Student: The target is a transcriptional regulator from Actinomycetes, or possibly one domain of it: MDYGDKLFWLSVVIQRKYAEVCAEFDLTPAQATLLCAVRNEPRRMADLAASLGMTKNALSQLVDRTARRELVGRASSAQDRRVVMLSATPTGKVLGEAVYAEVAKRLPEIARNLDADDQRDFERVATAIVDTSDLSPPASNQRVTP

The starting design is a 66-residue minibinder: MSEQMRQFVELARLNFRVKYRRLRREHPGDSLGKTRREATEEVRSYFKKAGIPDAEVEEVLRLALG

Predicted structure:
Amino acid sequence: MDYGDKLFWLSVVIQRKYAEVCAEFDLTPAQATLLCAVRNEPRRMADLAASLGMTKNALSQLVDRTARRELVGRASSAQDRRVVMLSATPTGKVLGEAVYAEVAKRLPEIARNLDADDQRDFERVATAIVDTSDLSPPASNQRVTP
Amino acid sequence: MSEQMRQFVELARLNFRVKYRRLRREHPGDSLGKTRREATEEVRSYFKKAGIPDAEVEEVLRLALG
Repeated sequence: MDYGDKLFWLSVVIQRKYAEVCAEFDLTPAQATLLCAVRNEPRRMADLAASLGMTKNALSQLVDRTARRELVGRASSAQDRRVVMLSATPTGKVLGEAVYAEVAKRLPEIARNLDADDQRDFERVATAIVDTSDLSPPASNQRVTP
Repeated sequence: MSEQMRQFVELARLNFRVKYRRLRREHPGDSLGKTRREATEEVRSYFKKAGIPDAEVEEVLRLALG
């Protein structure tokens, strides 16, 4: 199995753990990611679509499902009524903080069998990859770990 | 009790259970009382981070956890 296959399989390992944690909060991964992205401040829908790697239609459908649970809400920008802003409701903010904190504690479990040096190397390399990507992680100035 | 308060109480209970279970796995030698206090502090923390006023957070915790 070549290195590229291992990278794909690593992504599956990460996603399975993420989904496991999200399910404890009765959230799909997509809903949890959306809540984390908007928990600190309102975001422009266009910016969210780009940063989450979603089409505009896919994001709109996700927002509709999440809004029906009263976790997020849409509003027009006061500066430009053509701009749609998305924000978390008070319930959505609390849930987003709770999920974010638990993910930060639980996602590192994928590496629990590595020794300490390998865990530090993994963190360093993963950070470098994320920082050089064309994706803009939500709240990019906050660490995934505590 | 308002609808918002009811939602917060249910959320605090859910989050307490999630945090408590993790802490029991990580620190099985801790007393049950210590684990309960630490889980409660984690729950309190994320309500505060979400901007919920301190008085309301304490009322939610009282109703949710006794």

Where do they meet?

Tutor: At a mostly helical site. The target offers nonpolar Phe25, Pro90, Val94, Leu95 and Ala98, alongside polar Thr91, several glutamates and some basic residues. The binder faces it with two helices and a loop. None of these binders has been made or tested, so every structure and binding outcome is a prediction.

Student: The first candidate changes Glu3 to Lys. Is my colleague right to expect poorer binding?

Tutor: No, it is predicted to bind more strongly. Glu3, in the binder's first helix, sits near target Glu70, and lysine turns that like-charge pairing into a salt bridge. This probably outweighs the contacts lost by binder Gln4 and Ile52. The candidate becomes the template, the best design so far, on which further mutations are made.

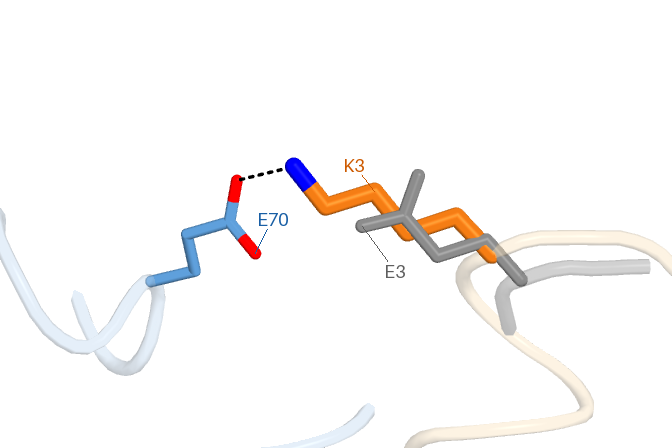
Glu3 to Lys beside target Glu70, with the old side chain gray, the new one orange and the target blue. Dashes in these pictures mark polar contacts in a single prediction; the discussion ignores those that don't recur across predictions.

Student: Does Glu42 to Gln weaken or strengthen binding?

Tutor: It weakens predicted binding. Glu42, in the second helix, lies near target Glu102, while glutamine makes no lasting contact. Removing a like charge might be expected to help, so the contacts don't explain this. Glu42 stays.

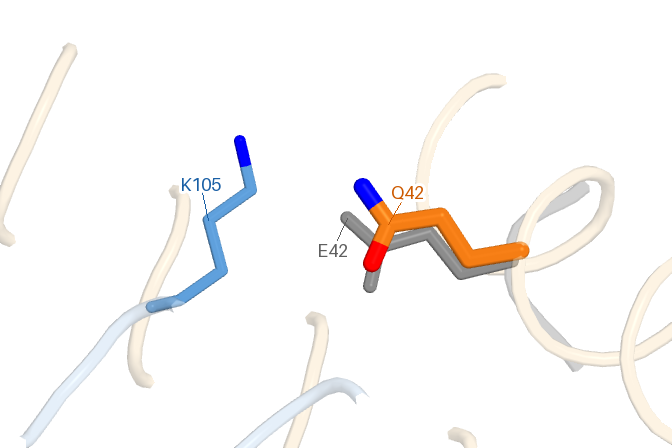
Glu42 to Gln, shown with target Lys105.

Student: Is binding preserved, improved or reduced after Leu11 to Phe?

Tutor: Greatly reduced, in the prediction. From the first helix, leucine rests against target Thr91, Val94 and Leu95. Phenylalanine reaches target Leu71 but gives up Val94, suggesting that a flat ring fits this patch less well than a branched chain.

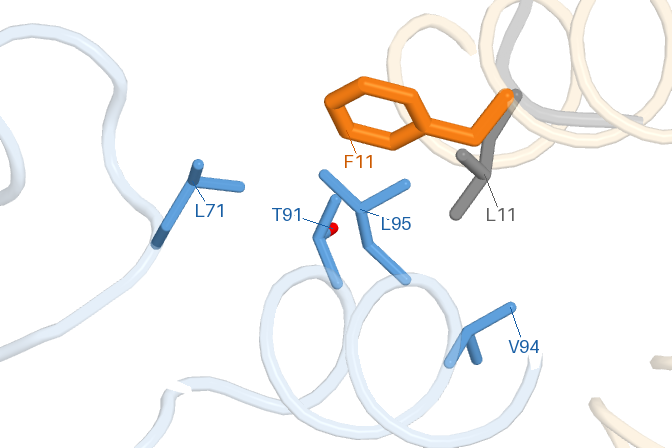
Leu11 to Phe among target Leu71, Thr91, Val94 and Leu95.

Student: How does Val18 to Tyr stack up against the template?

Tutor: Far behind on computed binding. This first-helix valine touches target Glu24, Phe25 and Glu102. Tyrosine hydrogen-bonds to target Glu24, Glu102 and Arg106 but leaves Phe25, and binder Lys19 loses its hydrogen bond to the backbone of target Ala98. The added bulk seems to unsettle its neighbours.

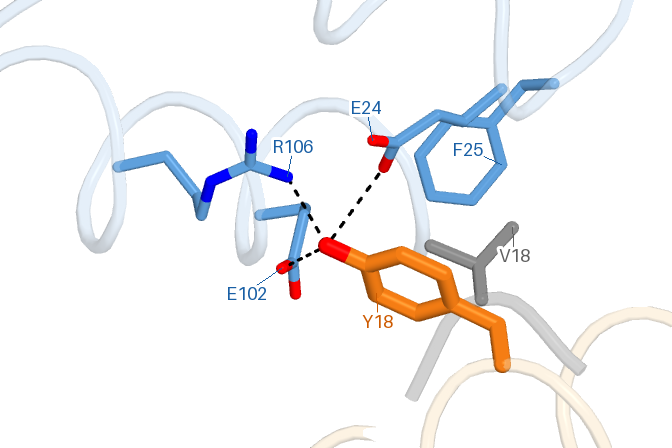
Val18 to Tyr with target Glu24, Phe25, Glu102 and Arg106.

Student: How does Ile52 to Trp alter recognition of the target?

Tutor: Predicted recognition worsens sharply. The loop isoleucine only grazes target Pro90 and Val94. With tryptophan, no reliable binding arrangement emerges, so crowding is only a guess.

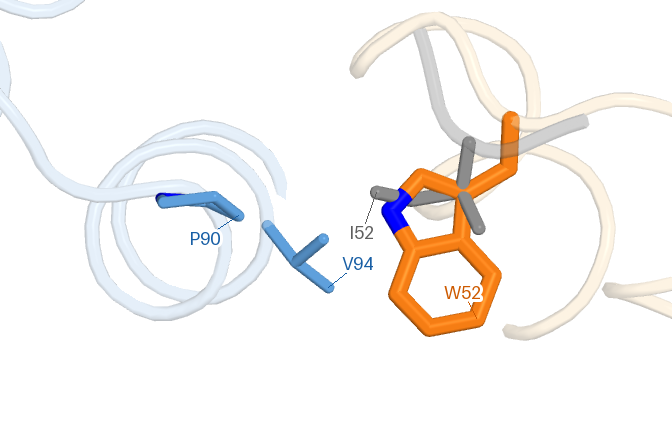
Ile52 to Trp with target Pro90 and Val94.

Student: My colleague thinks Gln7 to Leu binds more poorly than the template. Do you agree?

Tutor: Yes, modelled binding is much poorer. Gln7, in the first helix, hydrogen-bonds to target Glu70 and Thr91, whereas leucine merely leans on Glu70. Losing this position's reach to Thr91 may matter, even though binder Gln4 and Glu42 gain polar contacts.

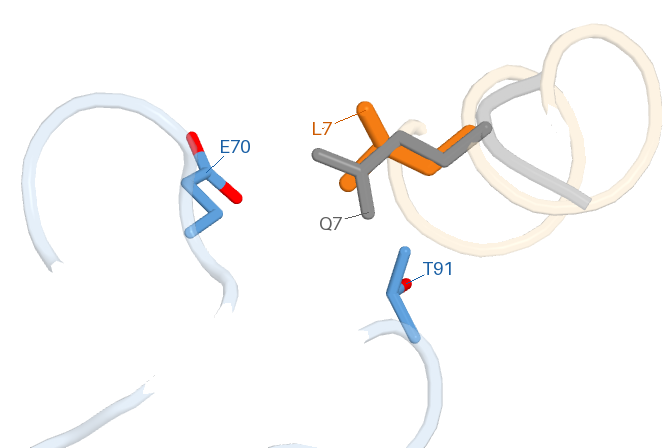
Gln7 to Leu with target Glu70 and Thr91.

Student: Does Gln7 to Glu strengthen binding or weaken it?

Tutor: It is predicted to weaken it. Glutamate keeps the hydrogen bond to target Thr91, but trades the one to Glu70 for a like-charge pairing. Repulsion is the likely cost, and the template keeps glutamine.

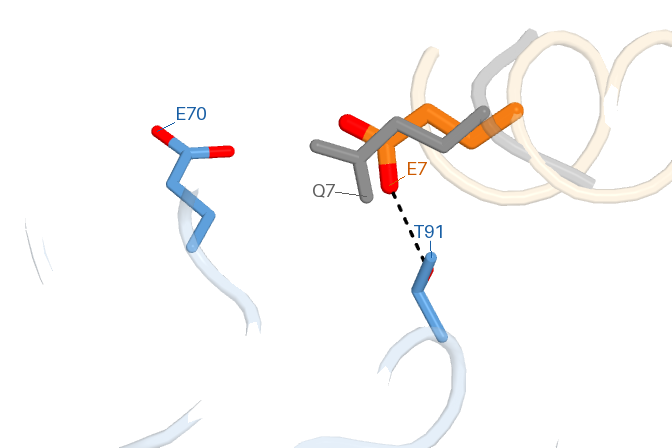
Gln7 to Glu with target Glu70 and Thr91.

Student: Does Leu14 to Trp preserve, improve or reduce binding?

Tutor: It reduces computed binding greatly. Leu14, in the first helix, lies against target Phe25. Tryptophan keeps that contact, spreads onto target Glu24 and Asp26, and hydrogen-bonds to the Glu24 backbone. Its large ring may sit poorly among acidic groups that prefer water.

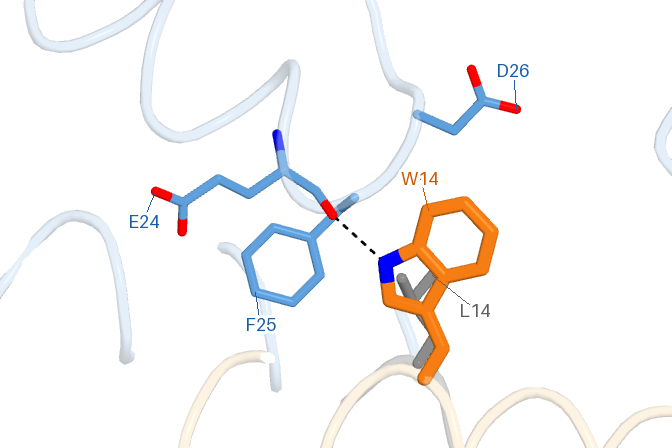
Leu14 to Trp with target Glu24, Phe25 and Asp26.

Student: Where does Ala50 to Tyr stand against the template?

Tutor: Far behind in predicted binding. Alanine, in the second helix, nestles against target Lys93 and Val94. Tyrosine adds contact with target Glu97 and a hydrogen bond to Asn40, while binder Lys49 ends up near the like charge of target Arg39. The helices may approach too closely here to suit a ring.

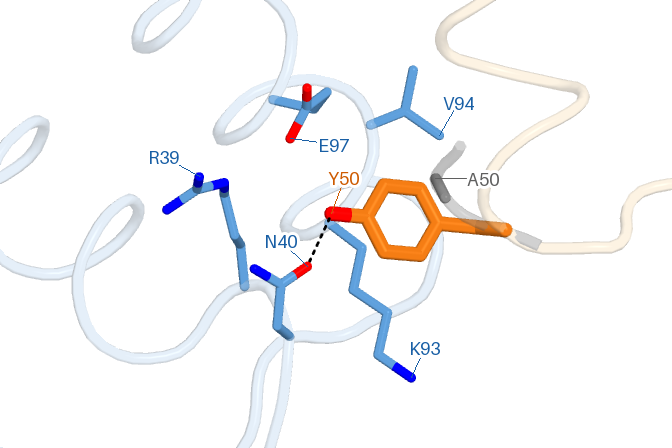
Ala50 to Tyr with target Arg39, Asn40, Lys93, Val94 and Glu97.

Student: What does Leu14 to Tyr do to recognition?

Tutor: Modelled recognition becomes much worse. Leucine's contact with target Phe25 gives way to a complex too uncertain to interpret. Taken with tryptophan, this suggests that large aromatics don't suit the position.

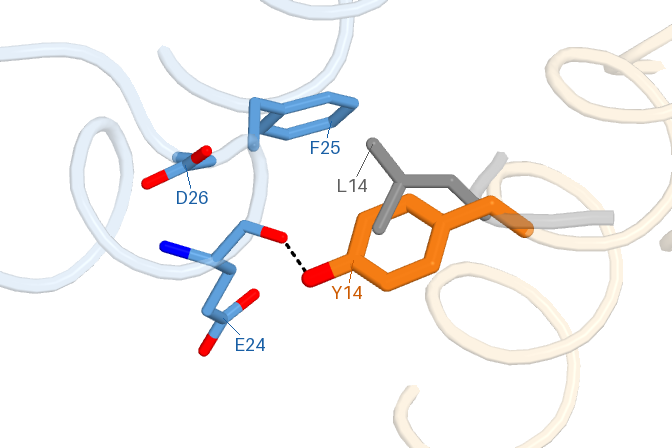
Leu14 to Tyr with target Glu24, Phe25 and Asp26.

Student: Is Leu14 to Gly a poorer binder than the template, as my colleague suspects?

Tutor: Yes, by prediction, though the drop is smaller than with the rings. Glycine has no side chain to meet target Phe25 and may also loosen the helix. Leucine seems a good intermediate size, and it stays.

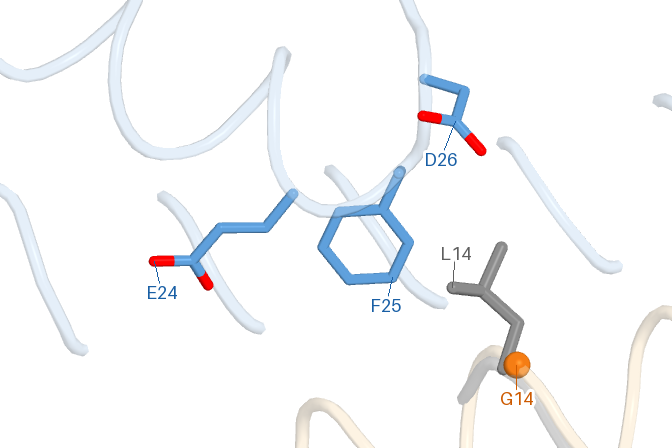
Leu14 to Gly with target Glu24, Phe25 and Asp26.

Student: Is binding weaker or stronger with Arg25 to Val?

Tutor: Neither; predicted binding is steady. Arg25, in the first helix, lies near target Arg106, and valine makes no persistent contact. That like-charge pairing apparently costs little. The template is unchanged.

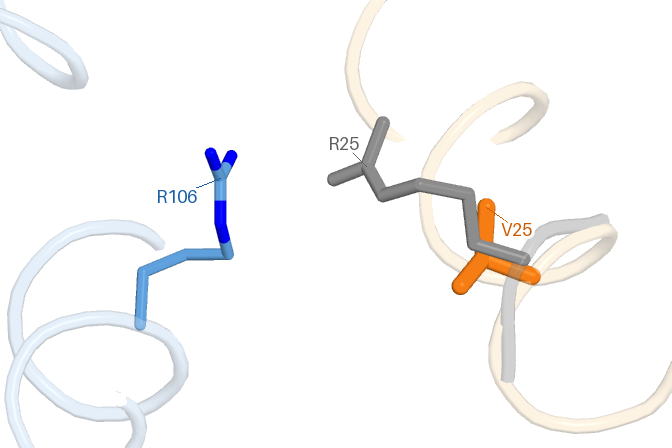
Arg25 to Val with target Arg106.

Student: After Lys49 to Phe, is binding preserved, improved or reduced?

Tutor: Much reduced, as modelled. Both side chains lie against target Glu97 from the second helix, so the contacts alone don't explain it. A positive, flexible chain plausibly suits that acidic neighbour better than a nonpolar ring.

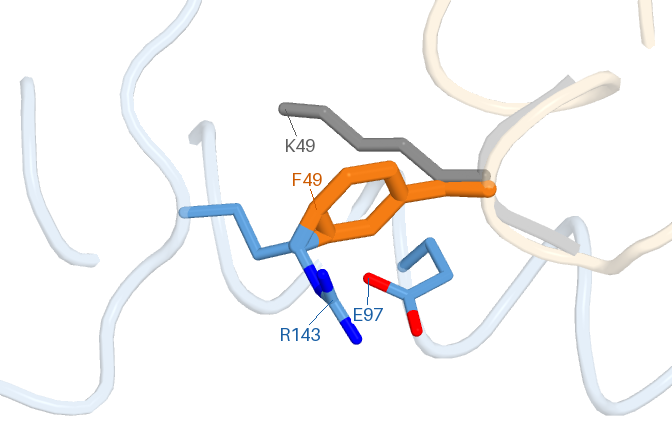
Lys49 to Phe with target Glu97 and Arg143.

Student: How does Ala50 to His compare with the template?

Tutor: It falls far behind on predicted binding. Alanine fits against target Lys93 and Val94, but the histidine candidate cannot be placed with confidence. As with tyrosine, limited room is a reasonable inference.

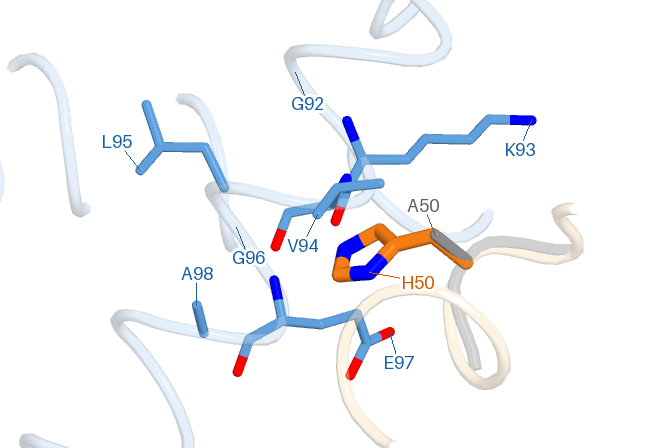
Ala50 to His, overlaid on the template's pose, with target residues including Lys93, Val94 and Glu97.

Student: How does Tyr46 to His affect recognition?

Tutor: Predicted recognition improves greatly. From the second helix, both rings touch target Glu97, Ala98 and Ala101, but with histidine, binder Ile52 regains its contact with target Val94. The smaller ring may let the surfaces settle together, though the contacts hardly account for so large a gain. His46 joins Lys3 in the template.

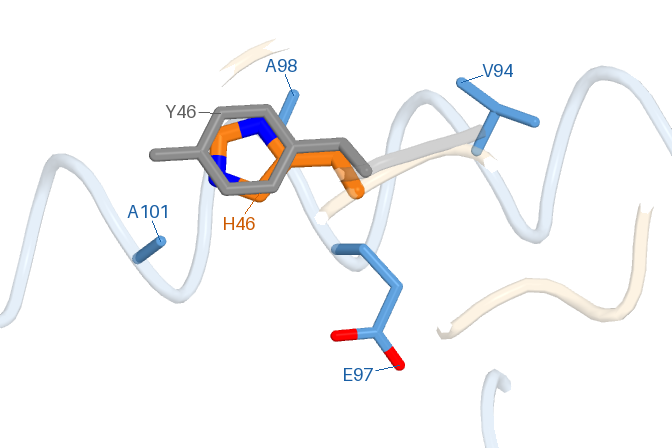
Tyr46 to His with target Val94, Glu97, Ala98 and Ala101.

Student: My colleague expects poorer binding from Asn15 to Leu. Is that so?

Tutor: No, computed binding is stronger. Asparagine, in the first helix, only brushes target Phe25 and Ala98, while leucine settles against both. Covering that nonpolar patch probably helps. Elsewhere, binder Gln4 regains its hydrogen bond to target Thr91, and binder Phe8 and His46 each lose a contact. Leu15 enters the template.

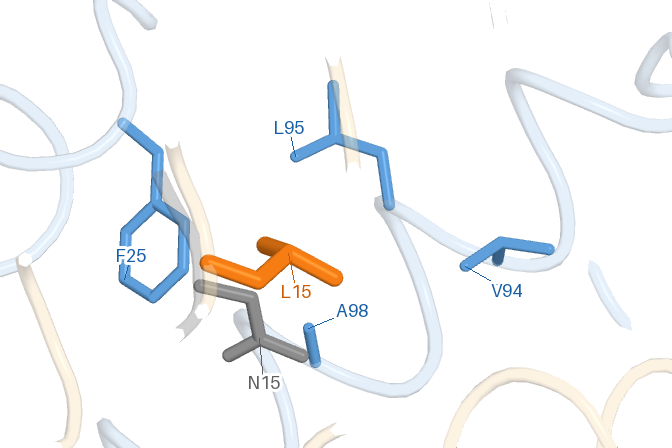
Asn15 to Leu with target Phe25, Val94, Leu95 and Ala98.

Student: Does Gln7 to Met weaken or strengthen binding?

Tutor: Neither, in the prediction. Methionine replaces the hydrogen bonds to target Glu70 and Thr91 with packing against both, and binder Lys49 gains a salt bridge to target Glu97. So those hydrogen bonds seem replaceable, perhaps because methionine, unlike leucine, still reaches both partners. Gln7 stays.

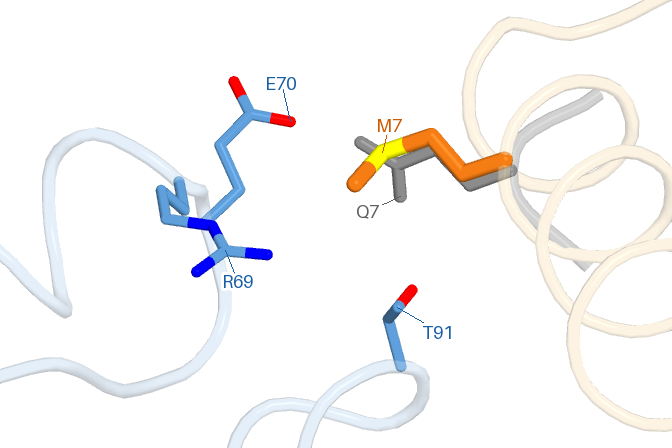
Gln7 to Met with target Arg69, Glu70 and Thr91.

Student: Is binding improved, reduced or preserved with Lys3 to Arg?

Tutor: It is predicted to be preserved. Either residue forms the salt bridge with target Glu70, suggesting that charge matters more here than shape. The template keeps lysine.

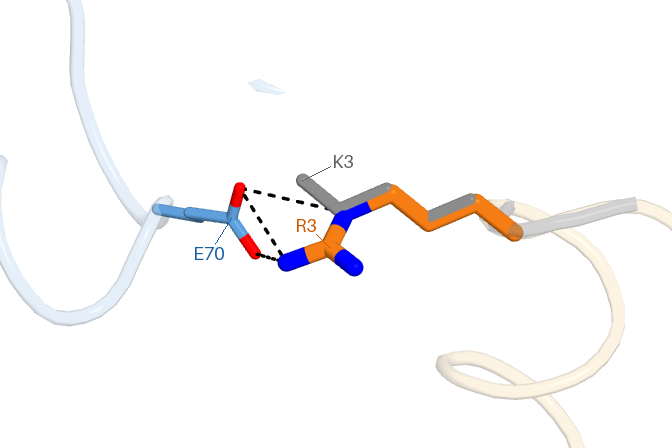
Lys3 to Arg with target Glu70.

Student: How does His46 to Tyr stack up against the template?

Tutor: Behind it on modelled binding. Tyrosine adds target Ala101 to the contacts with Glu97 and Ala98, but binder Ile52 loses its hold on target Val94. This reversal supports the idea that histidine helps the nearby loop fit, so His46 stays.

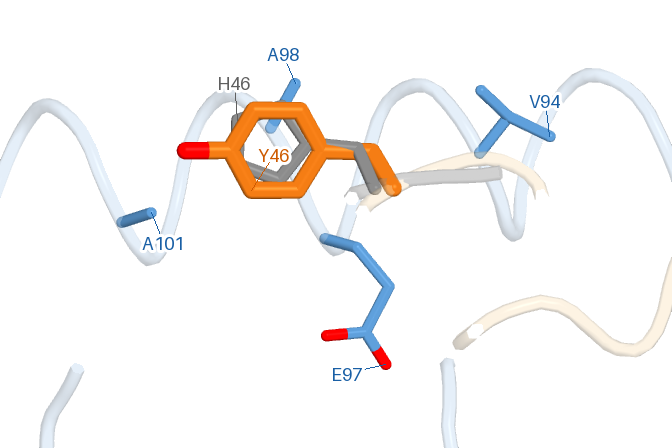
His46 to Tyr with target Val94, Glu97, Ala98 and Ala101.

Student: Which design is best overall?

Tutor: The one combining Glu3 to Lys, Asn15 to Leu and Tyr46 to His: MSKQMRQFVELARLLFRVKYRRLRREHPGDSLGKTRREATEEVRSHFKKAGIPDAEVEEVLRLALG

It is predicted to bind far better than the starting design, and its interface is modelled with confidence.

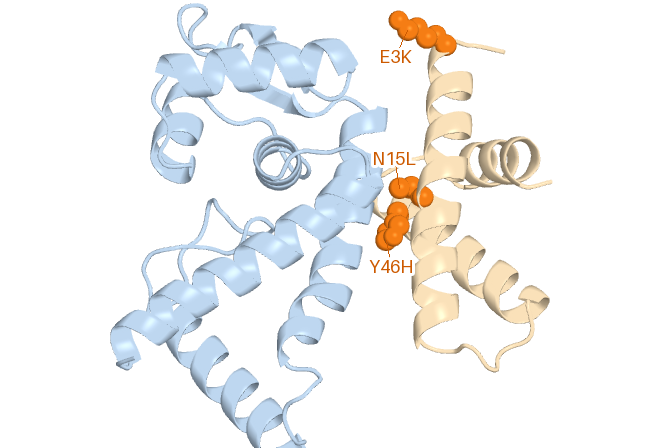
The final complex, with the target pale blue, the binder pale orange and side chains that differ from the start as orange spheres.

Student: What does this target want from a binder?

Tutor: The predictions favor moderately sized aliphatic side chains along the first helix: Leu11 against target Val94 and Leu95, and Leu14, Leu15 and Val18 around target Phe25. They favor a positive charge at binder position 3, facing target Glu70, and an uncharged chain at position 7, glutamine or methionine, that spans target Glu70 and Thr91. Binder Lys19 and Arg22 form salt bridges with target Glu102, though no candidate tests them directly. In the second helix, the preferences are histidine over tyrosine at 46, lysine over phenylalanine at 49, and a small alanine at 50.

They argue against aromatic rings at binder positions 11, 14, 18, 49, 50 and 52, even where these add contacts, and against glycine at 14 and leucine or glutamate at 7. Nor do they reward simply removing a like charge, as at binder positions 25 and 42; the charge mutation they favor is the one that puts a salt bridge in its place.